Q: What is the target?

A: A TIGR02444 family protein from Alphaproteobacteria.

Q: Here is its sequence: MSPTSFPPNEFWDFSSRLYARDGVAEASLALQDRHGIDVNLLLFCCWVAASGRGTFEDGELESAIDRVAAWRDNVILPLRDLRRYLKGGAAPAPYQLADELRRVIADIELHGEHVEQLILSAGMTRLGTGSFEAHRQARDAAVNLSRYFAILAIGLDEETDRAALRILVSAAFPSVEDWLVADWI

And here is the starting design, a 93-residue minibinder: HRLRRAALEAINLLIDLKPGDEEMQKKIDALVDEIQKEAEKALKFPSVDADEVRELAQKVLDNKGNPSELLKAIIELFSAIQKAGYFDNVSDN

Structure prediction before any mutation:
């Protein structure tokens, strides 16, 4: 169920391409599973850098988190919980019919993710007139992600978490050397 | 690992360099000199491709006035030396 009426959205286009790259979905879901992190906000941290906006200004990321909180809590997470409940069937419902319902809910959940990304990009009012040099953008993305973890009060002491973030940054900026990304995260 | 530190520091300064920042340019120039000296030490390591490293070291010098090309040249030089295993096998006696 792909909505036919979504306005053009550069953040959605960026996120779709990035999420499809090797290791990105796995790394993002690992962070979500370990810490409850919003994957859309992980991708937003990368997009702000990739779109020529550099690093977050003071309060900007906090405002973005606040702006999407109600949508996430009242739409996305309930849909996700329902989809997860239906995984593997829901006796006494016939397995095939419950599985079909799960797939419809997954499509609706994806629609909700698209709306969240529109909310995030619409709230980004400053223009992307900064650097499009890939090494600068990758370092800016690393700073943005570290700032997000700091806001969440999640330390970056665990190698597992840093490795996942490096996968995201390296995939977002594939021309940037892995050993440089490792210097920044 | 003086070469590694000098290369990484120069790269980070080049990313931040703004036109007309003479103080930062002096720091970058000093790091380039250190990179050149340390790259000469790497030429003595058997697994290092001496012709490649000399060519890349010259590319670094040729681009001192062009921050974007200097950045690329330093990355190429460091990558060539790192790929040869230099940093894995060098003991600082």
């Amino acid at each position: 169920m792909s909505p036919t009426s979504f306005p053009p959205n550069e953040f959605w286009d960026f996120s779709s391409r990035l999420y499809a790259r090797d290791g990105v979905a796995e790394a993002s879901l690992a962070l979500q599973d370990r810490h409850g992190i919003d994957v859309n906000l992980l991708l937003f941290c990368c997009w702000v850098a990739a779109s020529g906006r550099g690093t977050f200004e003071d309060g900007e990321l906090e405002s973005a988190i606040d702006r999407v909180a109600a949508w996430r809590d009242n739409v996305i997470l309930p849909l996700r919980d329902l989809r997860r409940y239906l995984k593997g069937g829901a006796a006494p419902a016939p397995y095939q019919l419950a599985d079909e319902l799960r797939r419809v809910i997954a499509d609706i959940e994806l629609h909700g993710e698209h709306v969240e990304q529109l909310i995030l990009s619409a709230g980004m009012t400053r223009l992307g007139t900064g650097s499009f040099e890939a090494h600068r953008q990758a370092r800016d993305a690393a700073v943005n992600l570290s700032r997000y973890f700091a806001i969440l009060a999640i330390g970056l002491d665990e190698e597992t978490d840093r490795a996942a973030l490096r996968i995201l940054v390296s995939a977002a900026f594939p021309s940037v050397e892995d050993w440089l990304v490792a210097d920044w995260i | 690992h003086r070469l590694r530190r000098a290369a990484l520091e120069a790269i980070n300064l080049l990313i931040d360099l703004k036109p007309g920042d003479e103080e930062m340019q002096k720091k970058i120039d000093a790091l380039v000199d250190e990179i050149q000296k340390e790259a000469e030490k790497a030429l003595k390591f058997p697994s290092v491709d001496a012709d490649e490293v000399r060519e890349l070291a010259q590319k670094v010098l040729d681009n001192k006035g062009n921050p974007s090309e200097l950045l690329k040249a330093i990355i190429e030089l460091f990558s060539a030396i790192q790929k040869a295993g230099y940093f894995d096998n060098v003991s600082d006696n």

Where is the site?

A: It spans two mostly helical stretches of the target, one with E133, H135, R136 and R139, the other with E177, W179, L180, A182, D183 and W184. The binder faces it with helices 1 and 4. Every structure and outcome here is computed, with no measurement behind it. Each round makes swaps in the template, meaning the best design so far.

Q: Round 1 is N12F, in helix 1. The binder's N12 hydrogen-bonds to the target's R139, D183 and W184. Is the swap predicted to sacrifice binding strength?

A: Yes, predicted strength drops, and the variant has no reliable placement on the target. An asparagine amide can both donate and accept hydrogen bonds. Phenylalanine's bulkier ring offers no substitute, which probably leaves those polar partners unsatisfied.

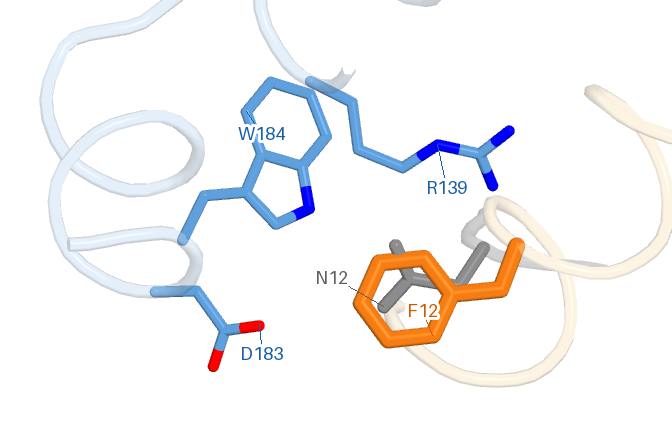
N12F beside the target's R139, D183 and W184, with the old side chain gray, the new one orange and target residues blue. Here and below, any dashes link polar atoms that lie close in one sampled model; the text counts only contacts that most of the models share.

Q: Round 2 is F78L, in helix 4, where the binder's phenylalanine rests against the target's W179. Any predicted binding benefit?

A: None. It's a liability, and how the variant docks is uncertain. Leucine is still hydrophobic, but its branched shape may fit this spot less well than a flat ring.

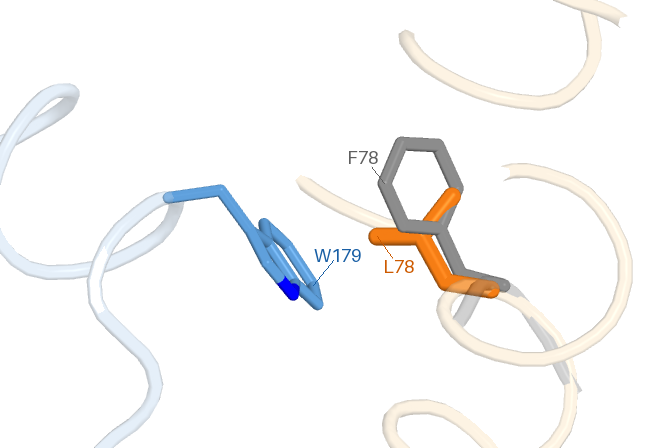
F78L near the target's W179, with the variant laid onto the template's pose.

Q: Round 3 is N12D/F78L, changing both the binder's hydrogen-bonding asparagine and its ring against the target's W179. Is this variant expected to hold on more tightly?

A: Seemingly not; its predicted grip loosens, with no dependable pose. Aspartate lacks the amide's donor group and might repel the target's D183. But F78L already loses alone, so N12D's share is unknown.

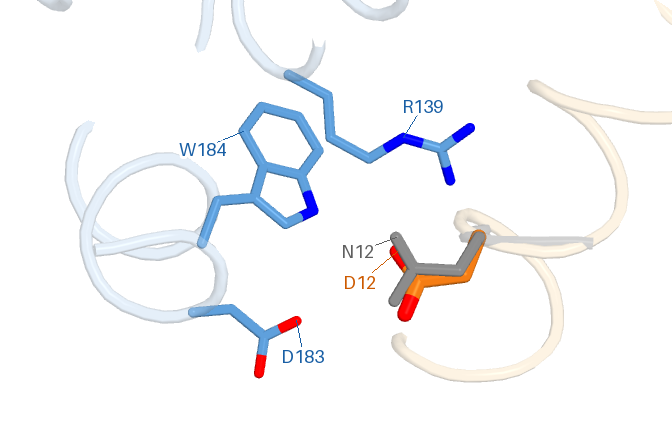
N12D near the target's R139, D183 and W184, with the variant laid onto the template's pose.

Q: Round 4 is I15Q, in helix 1. The binder's I15 nestles among the target's H135, R136, R139 and W184, and its backbone hydrogen-bonds to R136. Does predicted binding survive intact?

A: No, it weakens, and the pose becomes uncertain. Although arginines are charged, their stems offer nonpolar surface, which probably suits a hydrocarbon side chain better than glutamine's polar tip.

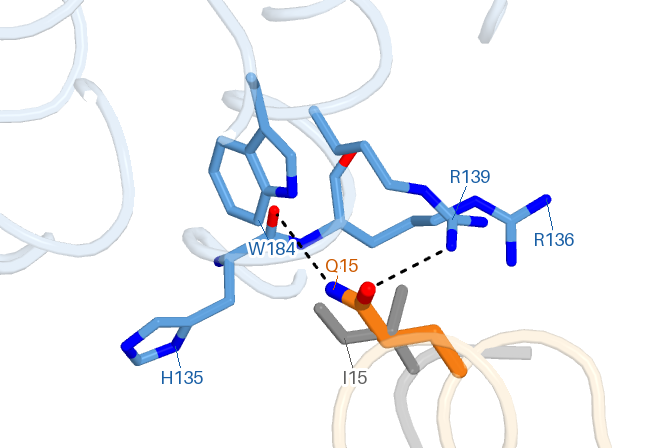
I15Q among the target's H135, R136, R139 and W184.

Q: Round 5 is I15Y, replacing that same nestled isoleucine. How does it compare with the template?

A: It probably underperforms, again without a trustworthy pose. Tyrosine offers plenty of nonpolar surface, but its long, rigid ring may be too much for the space. The template is still the starting design.

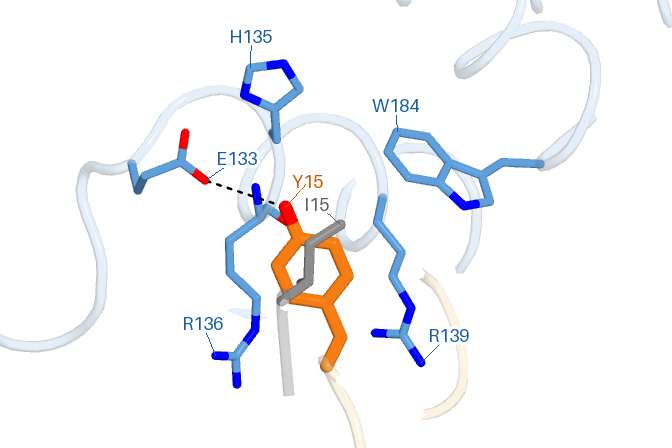
I15Y with the target's E133, H135, R136, R139 and W184.

Q: Round 6 is Q82H, in helix 4. The binder's Q82 only grazes the target's W179. Is this a gain-of-affinity swap in the predictions?

A: Yes, predicted affinity improves, and Q82H joins the template. H82 settles against W179, although the binder's I75 loses touch with the target's L180. Histidine's flat ring plausibly gives tryptophan a better surface to lean on than flexible glutamine does.

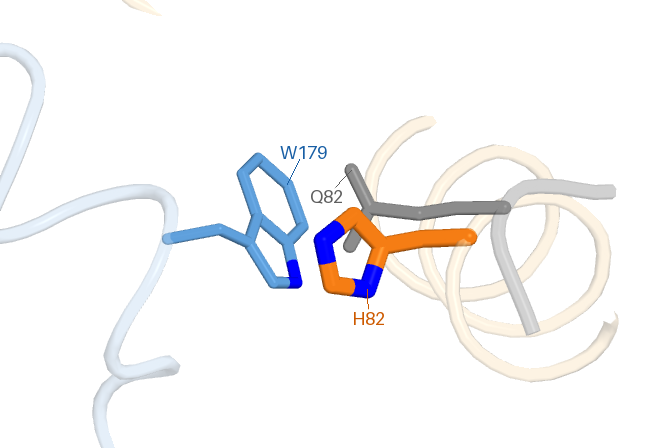
Q82H beside the target's W179.

Q: Round 7 tries F78L with H82 now in place. The binder's F78 still lies against the target's W179. Does this sacrifice modelled binding strength?

A: Yes, by a large margin, and no convincing pose emerges. The added histidine evidently does not make up for leucine at this position.

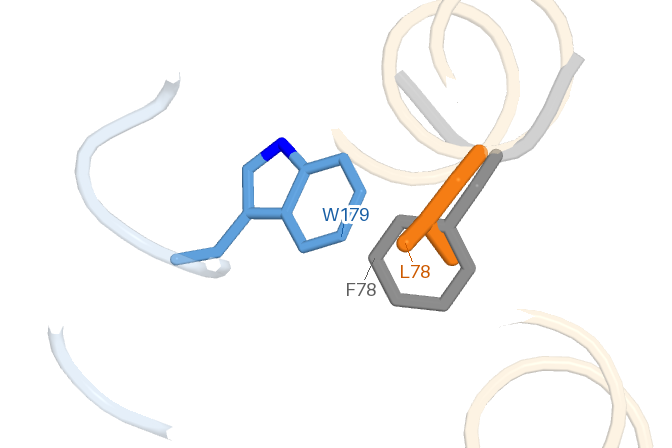
F78L near the target's W179, with the variant overlaid on the template's pose.

Q: Round 8 is F78G, which removes that side chain from beside the target's W179 altogether. Any predicted binding benefit?

A: Yes, a predicted benefit, and F78G is carried forward. G78 hardly reaches W179, but the binder's F87, in a loop, now meets that tryptophan, and I75 regains the target's L180. So the ring at 78 is dispensable here. Emptying the space may let neighbours settle in, while leucine may obstruct them without fitting as phenylalanine does. The contacts alone don't establish that.

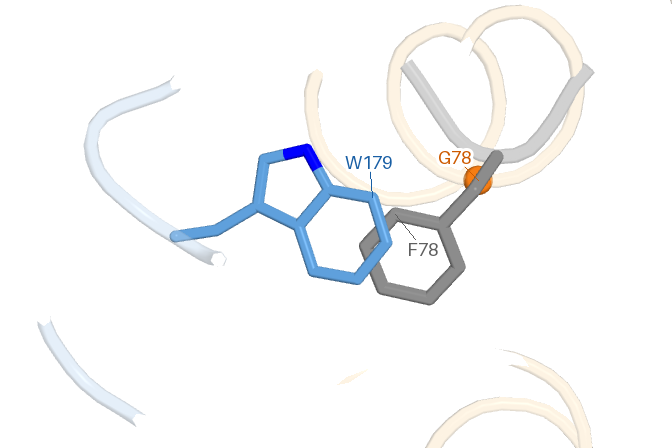
F78G beside the target's W179.

Q: Round 9 is L8A, in helix 1. The binder's L8 lies against the target's W179 and D183. Is the variant expected to hold on more tightly?

A: Seemingly not; its modelled grip loosens. A8 keeps the D183 contact but loses W179. The binder's R4 gains a hydrogen bond to W179's backbone, which apparently cannot repay the lost hydrophobic cover on the ring.

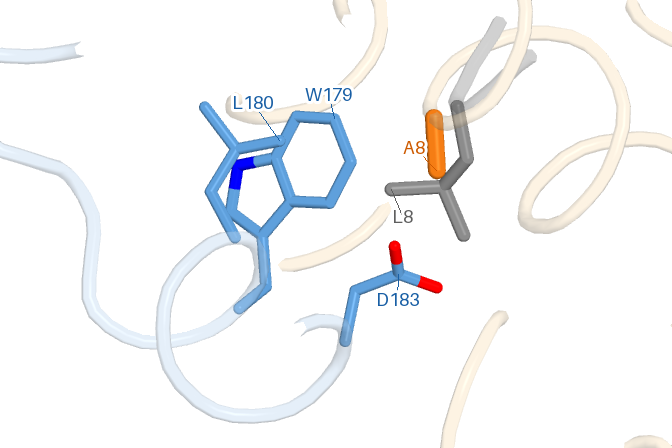
L8A with the target's W179, L180 and D183.

Q: Round 10 is I15L. The binder's isoleucine still touches the target's H135, R136, R139 and W184. Does predicted binding survive intact?

A: Yes, and it improves, so I15L enters the template. L15 keeps H135, R136 and R139, gives up W184, and restores the backbone hydrogen bond to R136 seen in the starting design. Leucine has isoleucine's size and nonpolar character but branches farther from the backbone, which may ease the fit. With glutamine and tyrosine losing earlier, the position seems to prefer a medium aliphatic side chain.

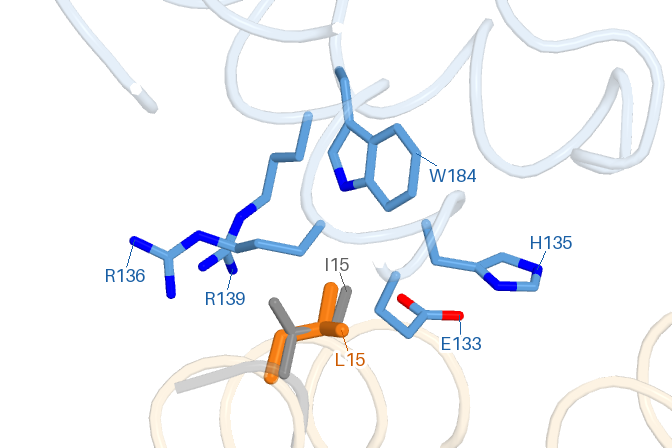
I15L with the target's E133, H135, R136, R139 and W184.

Q: Round 11 is D16P, in helix 1. The binder's D16 forms salt bridges with the target's R136 and R139. How does the variant compare with the template?

A: It probably underperforms, and by a long way. P16 merely brushes R136, both salt bridges vanish, and the binder's N12 loses a hydrogen bond to R139. Proline removes the negative charge and may also distort the helix, and this swap cannot separate the two effects.

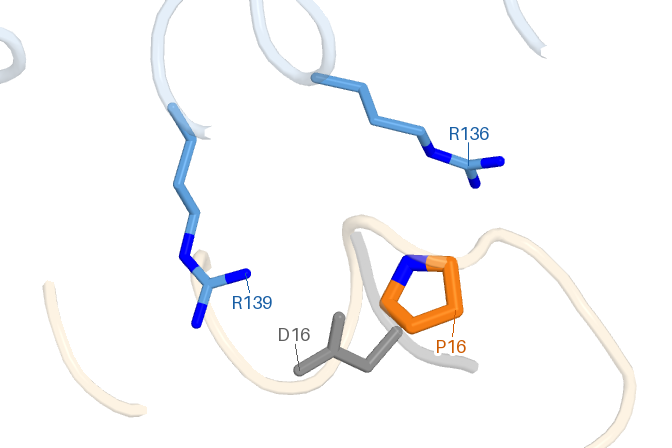
D16P beside the target's R136 and R139.

Q: Round 12 is I75V, in helix 4. The binder's I75 sits against the target's H135, E177 and L180. Is a gain of affinity predicted?

A: No, it reduces predicted affinity. V75 touches the same residues, so the contacts don't explain the loss. Valine is one carbon smaller and may fill the space less snugly.

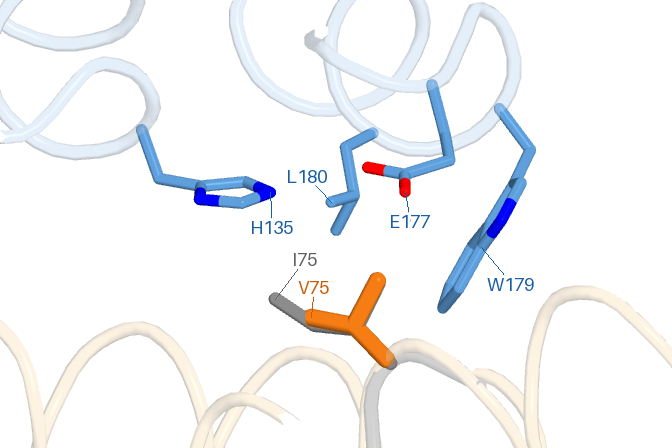
I75V with the target's H135, E177, W179 and L180.

Q: Round 13 is H1N/A7S. The binder's H1, in a loop, has no lasting contact with the target, while A7, in helix 1, just skims the target's W179. Does the pair sacrifice predicted binding strength?

A: No, predicted strength improves, and both swaps join the template. N1 remains unengaged, S7 now rests on W179, and the binder's I11 regains contact with that ring. Closer packing around the tryptophan is a plausible reason, but neither swap is tried alone, so neither can take the credit.

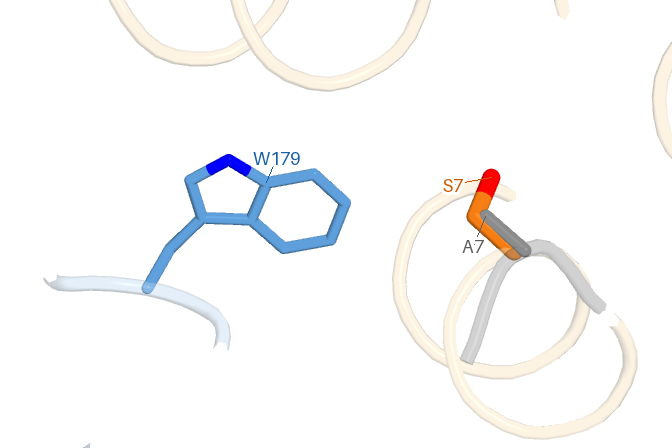
A7S beside the target's W179.

Q: Round 14 is L71F, in helix 4. The binder's L71 makes no consistent contact with the target. Any binding benefit in the predictions?

A: None. It's a liability. F71 reaches the target's H135, but the binder's I11 comes away from W179. The larger ring may shift the binder, buying a contact at the edge at the cost of a more useful one.

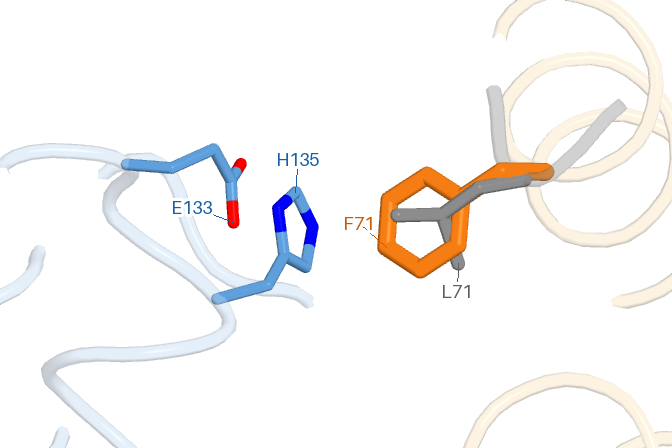
L71F near the target's E133 and H135.

Q: Round 15 is E55A, in helix 3. The binder's E55 has no regular partner on the target. Is this variant expected to hold on more tightly?

A: Seemingly not; its predicted grip stays similar, and the template is unchanged. A55 finds no partner either, so the position probably lies too far from the interface for its charge to matter much.

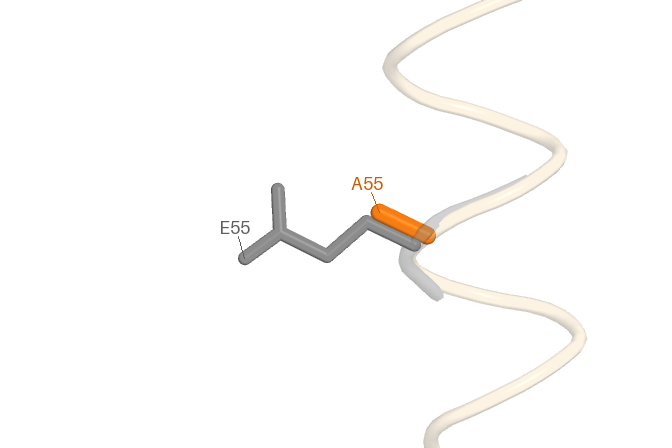
E55A, with no target residue close enough to be drawn.

Q: Which design is best overall?

A: The template from round 13, carrying H1N/A7S/I15L/F78G/Q82H. It is predicted to bind far better than the starting design, and its interface is modelled with confidence. Its sequence is: NRLRRASLEAINLLLDLKPGDEEMQKKIDALVDEIQKEAEKALKFPSVDADEVRELAQKVLDNKGNPSELLKAIIELGSAIHKAGYFDNVSDN

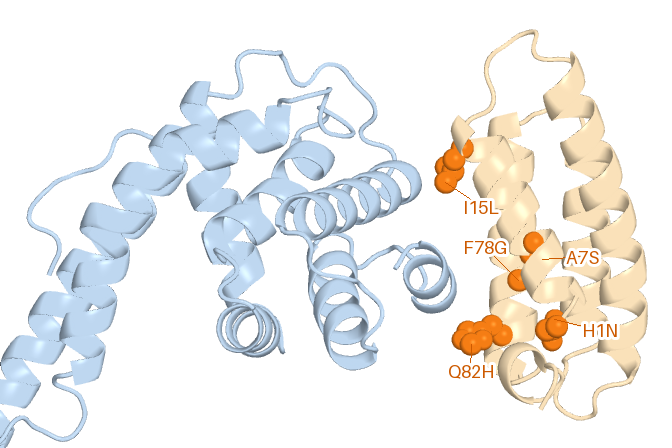
The whole final complex, with the target pale blue, the binder pale orange and side chains that differ from the start shown as orange spheres.

Q: What does this target want from a binder?

A: The predictions favor surrounding the target's W179. The binder's S7, L8, I11, H82 and F87 all lie against it, and S79 adds a hydrogen bond. Position 8 does better with leucine than alanine, and 82 with histidine than glutamine. At 78, glycine is preferred to phenylalanine once H82 is present.

Around the target's arginines, they favor a mix of polar and nonpolar partners: asparagine at binder position 12 to link R139, D183 and W184, aspartate at 16 to pair with R139, and leucine at 15 against H135, R136 and R139. Isoleucine at 75 spans the two target stretches, touching H135, E177 and L180.

They disfavor phenylalanine at 12 or 71, glutamine or tyrosine at 15, proline at 16, valine at 75 and leucine at 78. Throughout, a side chain's fit with its neighbours appears to matter more than its bulk or any single new contact.